# Recognition of a uroporphyrinogen decarboxylase domain by a minibinder

A surface that mixes strands, helices and loops poses a problem of chemical matching: a binder must cover nonpolar side chains while finding partners for the backbone groups and charges it takes away from water. The target here is a uroporphyrinogen decarboxylase (URO-D) domain-containing protein from Lachnospiraceae, and the binder has 91 residues. All structures and binding changes are computed, and none is measured.

Target sequence: MLKEHGVNNVFVDTDGDFTIMIPHFLEAGVDGFLPMDVNAGMDIVKVREQFPRLKFIGGFNKLMIAEGKEAIDREFDRILPVIRGGGYIVGSDHQVAPSTSLKDYQYYIQKLKEVMKQAGRDVR

Starting binder: SNFNLLVATRKEFLKKASDLIDDPVGYVMIPFGADKEVTPELVEFSAQIIPDLFDLSEKEFKEAKKEVKKALKKAKKEGKNVFLLVPAEDL

In silico complex, binder last:
């Protein structure tokens, strides 16, 4: 793999539900994945339980932002163990949806700030 | 500015992000619209997010809005996305 040429991690950018293929990617030297599309069936919490060293970018269900405060809170509660475990760049599993209200997106941002601050205090 | 705005394909973004994934500081990623028409509504929505991230002054907000608009126009022209990639300690 490319780690010795200034590349620290090898990531695969893939959509869909590829959970069953993860062991083959690991055998090939893959370190992580994006965007971890929740609505296609990917679940960073379940995957991290089976493969504790696997790394992620994304994986927050973007549709929960449009559902508002309670859904946003539940989605953060769901992914919190992976946030605390590290090896994870937190973000929605796809681009910002223009149909999401500004109020709901602002709540998502405020909650993200709170969660990351709490996770930082817990990592010692 | 402190806005780590990145006009990039997902592959280009990934190269940068993979170097940061193990940083104990932690990072968050906020993707802005891609493959979408750059409309005044998209610019305004995107620019409103930035004050909530960084607690910007009015002057800083105006600068951020200009940078977001420029990044979105460049991304559309080049067929790319815009990402914010922000250290969690800066939130």
């Amino acid at each position: 793999m490319l780690k010795e040429h200034g590349v620290n991690n090898v990531f695969v950018d893939t959509d869909g539900d590829f959970t069953i293929m993860i062991p083959h990617f690991l055998e090939a030297g893959v370190d992580g994945f994006l965007p971890m599309d929740v609505n296609a069936g990917m679940d960073i919490v379940k995957v991290r339980e089976q493969f504790p060293r696997l790394k992620f970018i994304g994986g927050f269900n973007k549709l929960m932002i449009a559902e508002g405060k309670e859904a946003i809170d539940r989605e953060f509660d769901r992914i919190l163990p992976v946030i605390r475990g590290g090896g994870y760049i937190v973000g929605s599993d796809h681009q910002v949806a223009p149909s999401t209200s500004l109020k709901d997106y602002q709540y998502y941002i405020q909650k993200l700030k709170e969660v990351m601050k709490q996770a930082g205090r817990d990592v010692r | 500015s402190n806005f780590n705005l990145l006009v990039a394909t997902r592959k280009e973004f990934l190269k940068k992000a993979s170097d940061l994934i193990d940083d104990p500081v932690g990072y968050v990623m906020i993707p802005f619209g891609a493959d979408k028409e750059v409309t005044p509504e998209l610019v305004e929505f995107s620019a409103q997010i930035i004050p909530d991230l960084f607690d910007l002054s009015e002057k800083e907000f105006k600068e951020a809005k200009k940078e977001v608009k420029k990044a979105l126009k460049k991304a559309k022209k080049e067929g790319k996305n815009v990402f914010l990639l922000v250290p969690a300690e800066d939130l």

Each variant is made from, and compared with, the best design so far, called the template. Replacements always refer to the binder.

## The target loop around Q95

With A34I, the predicted hold of the binder on the target is essentially unchanged. This loop residue keeps its backbone hydrogen bond to target Q95, and isoleucine now also rests against that residue. Touching a polar side chain seems to add little, and the template retains alanine.

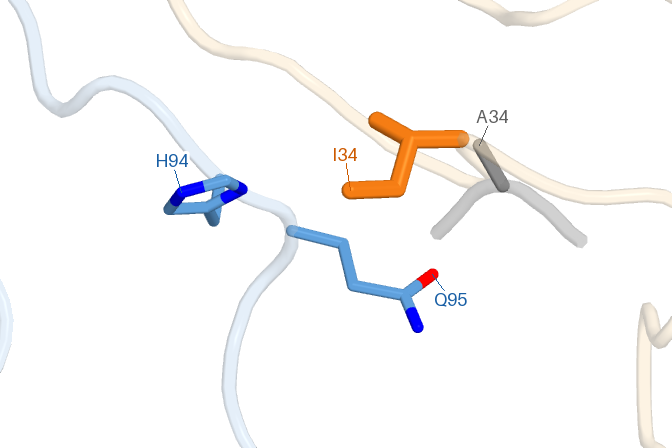
A34I beside target H94 and Q95, with the old side chain gray, the new one orange and target residues blue. Each close-up shows one of several predicted models, with close polar atoms joined by dashes; the text counts only contacts that most of the models share.

P31N is predicted to enhance affinity and enters the template. Like proline, asparagine in this strand lies against target Q95 and forms a backbone hydrogen bond with target V96, so the contacts do not explain the gain. Removing the proline ring may let the strand settle more comfortably.

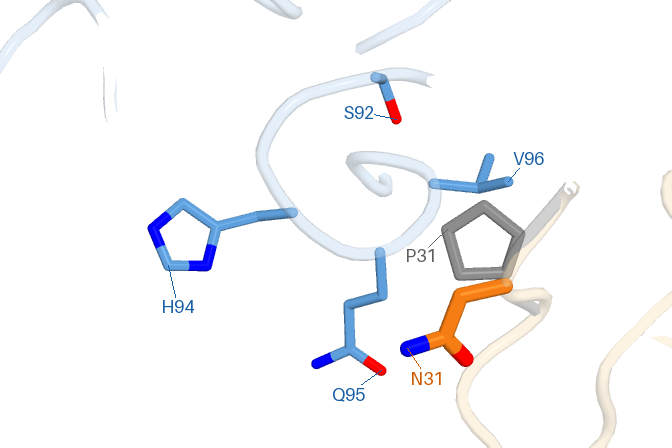
P31N with target S92, H94, Q95 and V96.

For F45L, the model indicates impaired binding. In the second helix, leucine still meets target L102 and Y105 but no longer reaches V96, and binder N31 loses its backbone bond to that valine. The larger ring probably fills this nonpolar patch better, and it is retained.

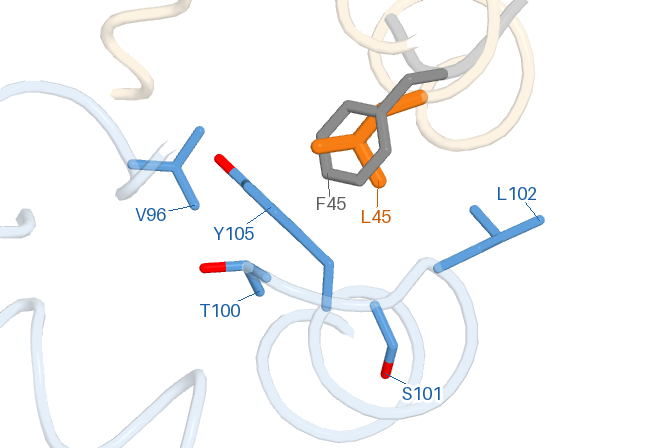
F45L with target V96, T100, S101, L102 and Y105.

## The binder's two helices

The predicted effect of I21D with N31F is much weaker binding. In the template, I21 of the first helix nestles among target N9, F11, K55, G87, Y88 and I89, while N31 pairs with target V96. The variant cannot be placed reliably, and this pair alone does not show which replacement is responsible.

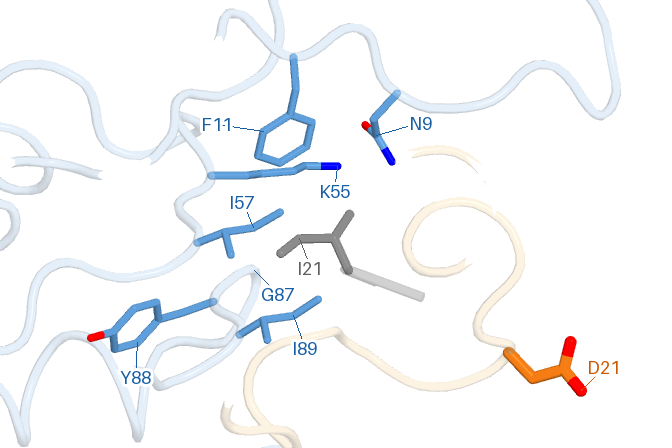
I21D, laid onto the template's pose, with target N9, F11, K55, I57, G87, Y88 and I89.

When F13Q and D52S are applied, binding is expected to strengthen, and both pass into the template. Yet helix residue 13 gives up target I57, and loop residue 52 gives up target Q106 and K113; neither finds a lasting partner. Binder V28 gains target V90, and F45 gains target S101. A subtle reseating may underlie the improvement, which cannot be assigned to either replacement.

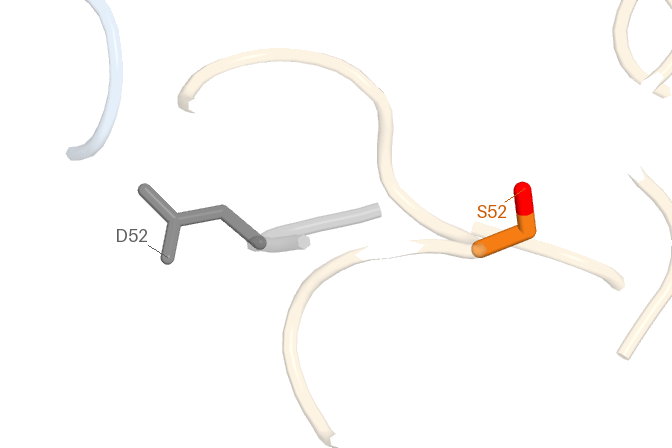
D52S, with the old binder laid onto the new pose and no target residue near enough to draw.

## The paired strand and its surroundings

With Y27H and V28A, the modelled hold loosens greatly. Histidine preserves the backbone bond to target V90 but loses tyrosine's contact with I89, while alanine keeps target L112 and relinquishes V90 and M116. Strand pairing seems to need support from nonpolar side chains, although the two losses cannot be separated. The template stands.

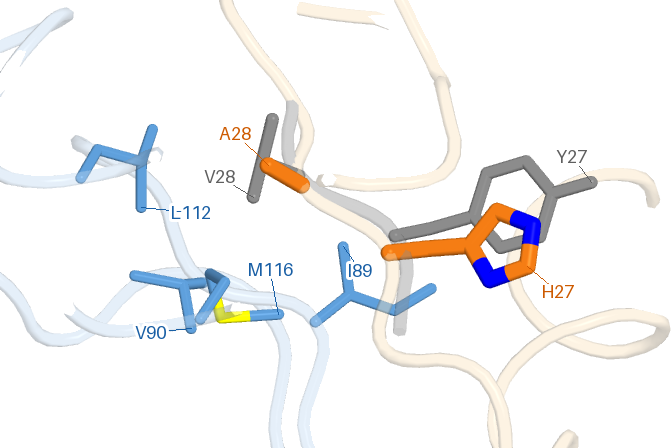
Y27H and V28A with target I89, V90, L112 and M116.

L91D is computed to reduce affinity sharply. The terminal leucine lies against target L112, K113 and M116, with a backbone bond to K113. Aspartate trades all this for a salt bridge to target K117, probably poor compensation because water competes for exposed charges.

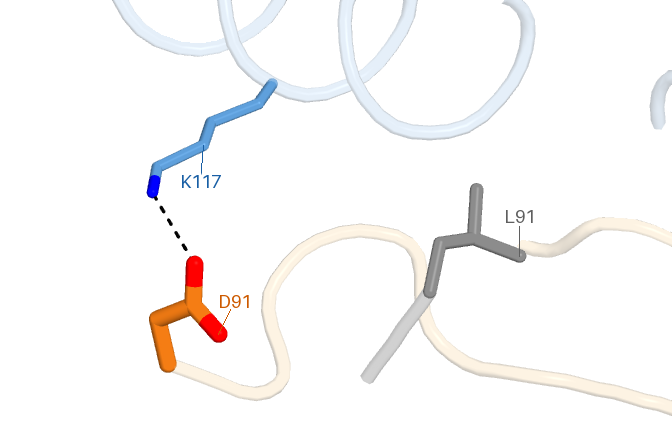
L91D near target K117, with the old binder laid onto the new pose.

The prediction for I21T is severely impaired binding. Threonine keeps no persistent contact where isoleucine sat among target F11, Y88, I89 and their neighbours, and the binder shifts. Both residues are β-branched, which points to lost nonpolar bulk and added polarity as the cause.

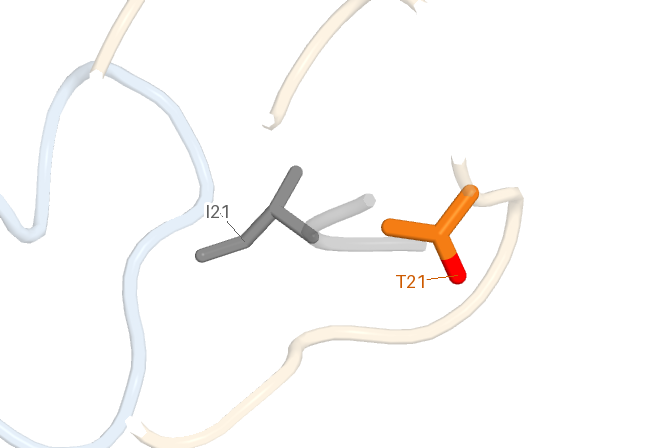
I21T, with the old binder laid onto the new pose and no target residue within drawing range.

G26F is expected to weaken binding. In the loop preceding the strand, phenylalanine reaches target G86, M116, A119, G120 and V123, but glycine's backbone bond to target R121 disappears, as does that between binder Y27 and target V90. The ring apparently gains surface at the expense of backbone pairing, and glycine stays.

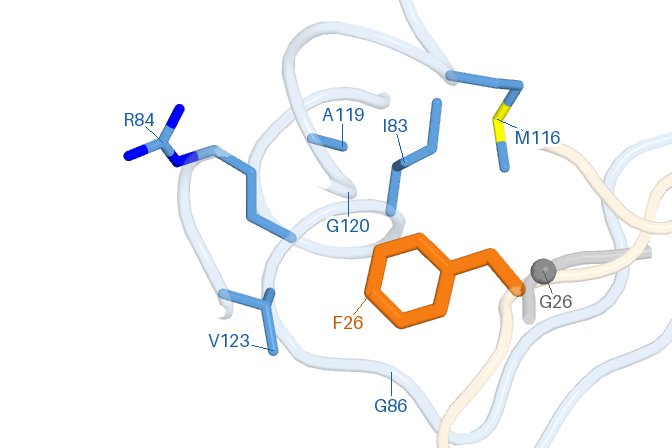
G26F with target I83, R84, G86, M116, A119, G120 and V123.

## Helical faces beside the target's strands

When A17M and F45I are applied, computed binding weakens substantially. Methionine in the first helix adds target I89 to alanine's contact with I57. Isoleucine, however, only grazes target T100, where phenylalanine covered V96, P98, S101, L102 and Y105, and the binder moves. This agrees with F45L, though methionine may share the blame.

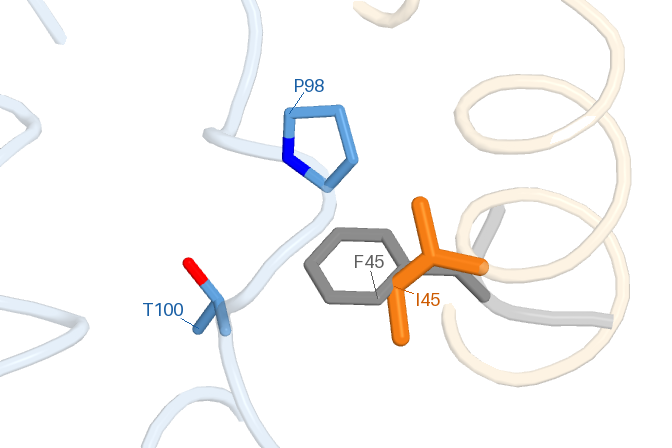
F45I near target P98 and T100, with the old binder laid onto the new pose.

With I21D alone, the predicted hold is far looser. Aspartate has no stable partner, the binder is displaced, and neighbouring D22 loses its hydrogen bond to target N9. As with threonine, a polar group seems unsuited to the niche by target F11 and I89. This replacement could by itself account for the earlier result with N31F.

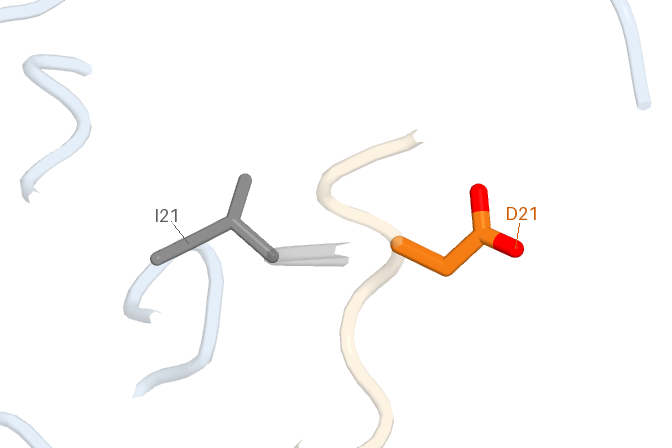
I21D, with the old binder laid onto the new pose and no target residue close enough to show.

Y27E with Q48F is predicted to reduce affinity greatly, and no dependable complex emerges. Glutamate puts a charge where tyrosine covered target I89, while phenylalanine replaces a second-helix glutamine that touched target L102 and had a backbone hydrogen bond with Q106. Either could be responsible.

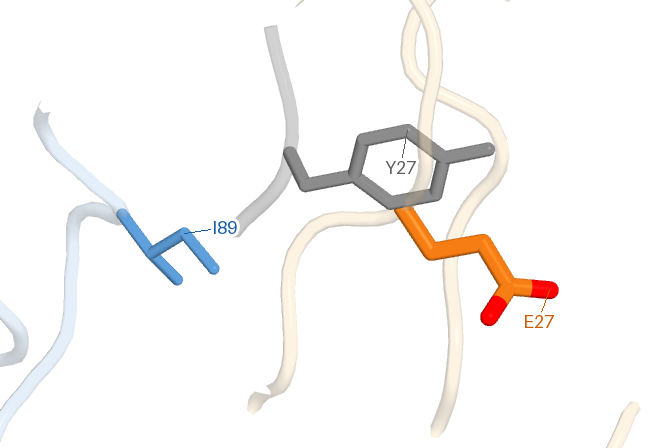
Y27E, laid onto the template's pose, beside target I89.

For K15Y with L20F, the model indicates strongly impaired binding. The original first-helix residues only skim target N8 and I89, respectively. Tyrosine engages target F11 through packing and a backbone bond, while phenylalanine finds no regular partner. The binder shifts and loses the R10 salt bridge to target D13 and the Y27 bond to target V90, suggesting that the added bulk disturbs its seating.

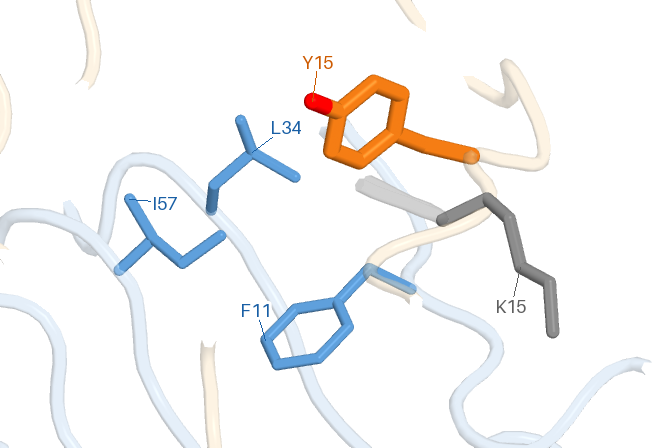
K15Y with target F11, L34 and I57, the old binder being laid onto the new pose.

## The rim and the target's D13 and P98 regions

The expected effect of V25L with F32E is much weaker binding. Loop residue 25 exchanges faint contacts with target R121 and V123 for one with M116, and strand residue 32 still brushes target Q95 but not V96. The binder moves, and its L85 leaves target I89. The marginal contacts at the replaced positions do not explain so large a loss.

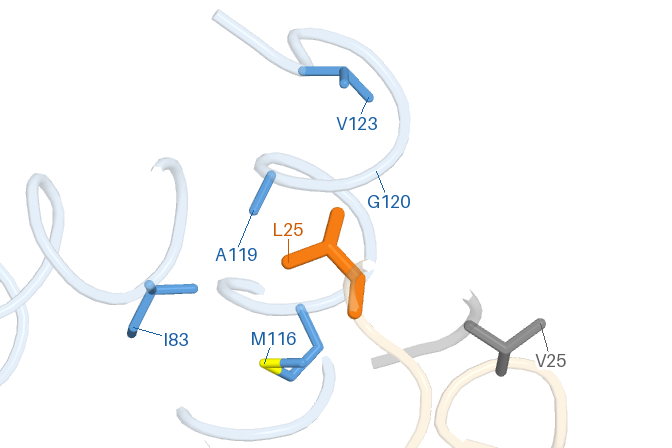
V25L with target I83, M116, A119, G120 and V123, the old binder being laid onto the new pose.

When R10E and F45Y are applied, binding is predicted to weaken markedly. Glutamate in the first helix forfeits arginine's salt bridge to target D13 and may be repelled by that aspartate. Tyrosine keeps target L102 and Y105 and hydrogen-bonds to the backbone of S101 and L102, but loses the packing against V96 and P98. The separate effects of the two replacements remain unresolved.

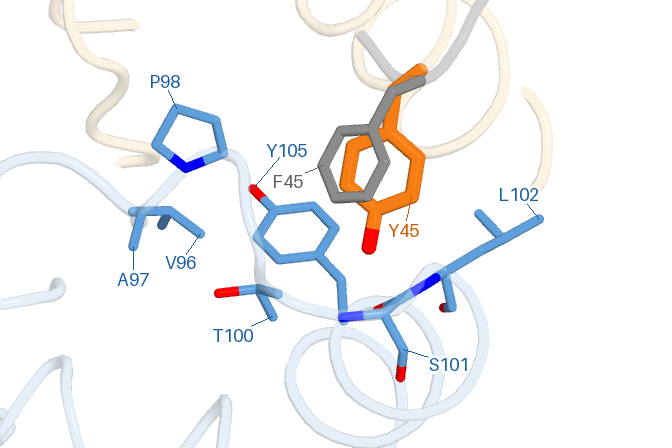
F45Y with target V96, A97, P98, T100, S101, L102 and Y105.

With R10M, the modelled hold loosens drastically, and the binder has no reliable placement. Methionine offers a long, flexible side chain but cannot form the salt bridge to target D13. Because it is the only replacement, it suggests that arginine's positive charge matters.

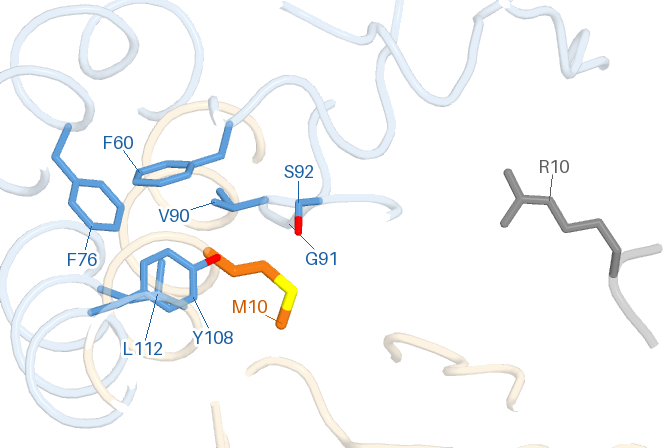
R10M, laid onto the template's pose, with target F60, F76, V90, G91, S92, Y108 and L112.

V25A with F45R is computed to reduce affinity. Alanine loses valine's light touch on target R121 and V123. Arginine lies against target P98 and hydrogen-bonds to its backbone, but abandons V96, L102 and Y105. Uncovering that nonpolar patch is a plausible cause, although alanine's share is unknown.

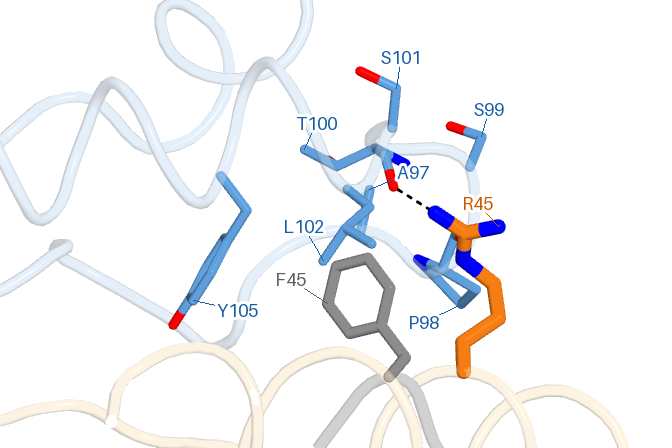
F45R with target A97, P98, S99, T100, S101, L102 and Y105.

## What the target asks of a binder

The best design carries F13Q, P31N and D52S. It is predicted to bind far better than the starting binder, with a confidently modelled interface.

Final binder: SNFNLLVATRKEQLKKASDLIDDPVGYVMINFGADKEVTPELVEFSAQIIPSLFDLSEKEFKEAKKEVKKALKKAKKEGKNVFLLVPAEDL

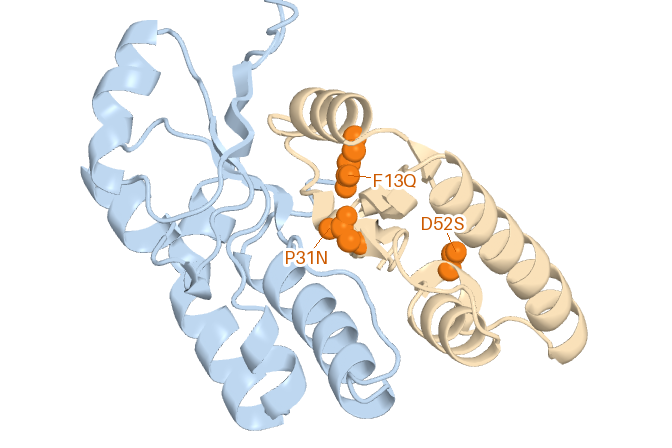
The final complex, with the target pale blue, the binder pale orange and side chains that differ from the start as orange spheres.

The predictions favor a binder strand paired with target V90 and V96, preceded by G26, whose backbone meets target R121. Around it they favor nonpolar side chains: isoleucine at 21 against target F11, Y88 and I89, phenylalanine at 45 across target V96, L102 and Y105, and leucine at 91 against target L112 and M116. Arginine at 10 supplies the partner for target D13. Binder Y27 and V28 also appear valuable, though they are changed only in combinations.

Asparagine is preferred to proline at 31, and glutamine at 13 with serine at 52 is favored as a pair. The predictions argue against polar residues at 21, an acid at 91, loss of the positive charge at 10, a bulky ring at 26 and a smaller side chain at 45. New contacts are a poor exchange when they cost backbone pairing or established nonpolar packing.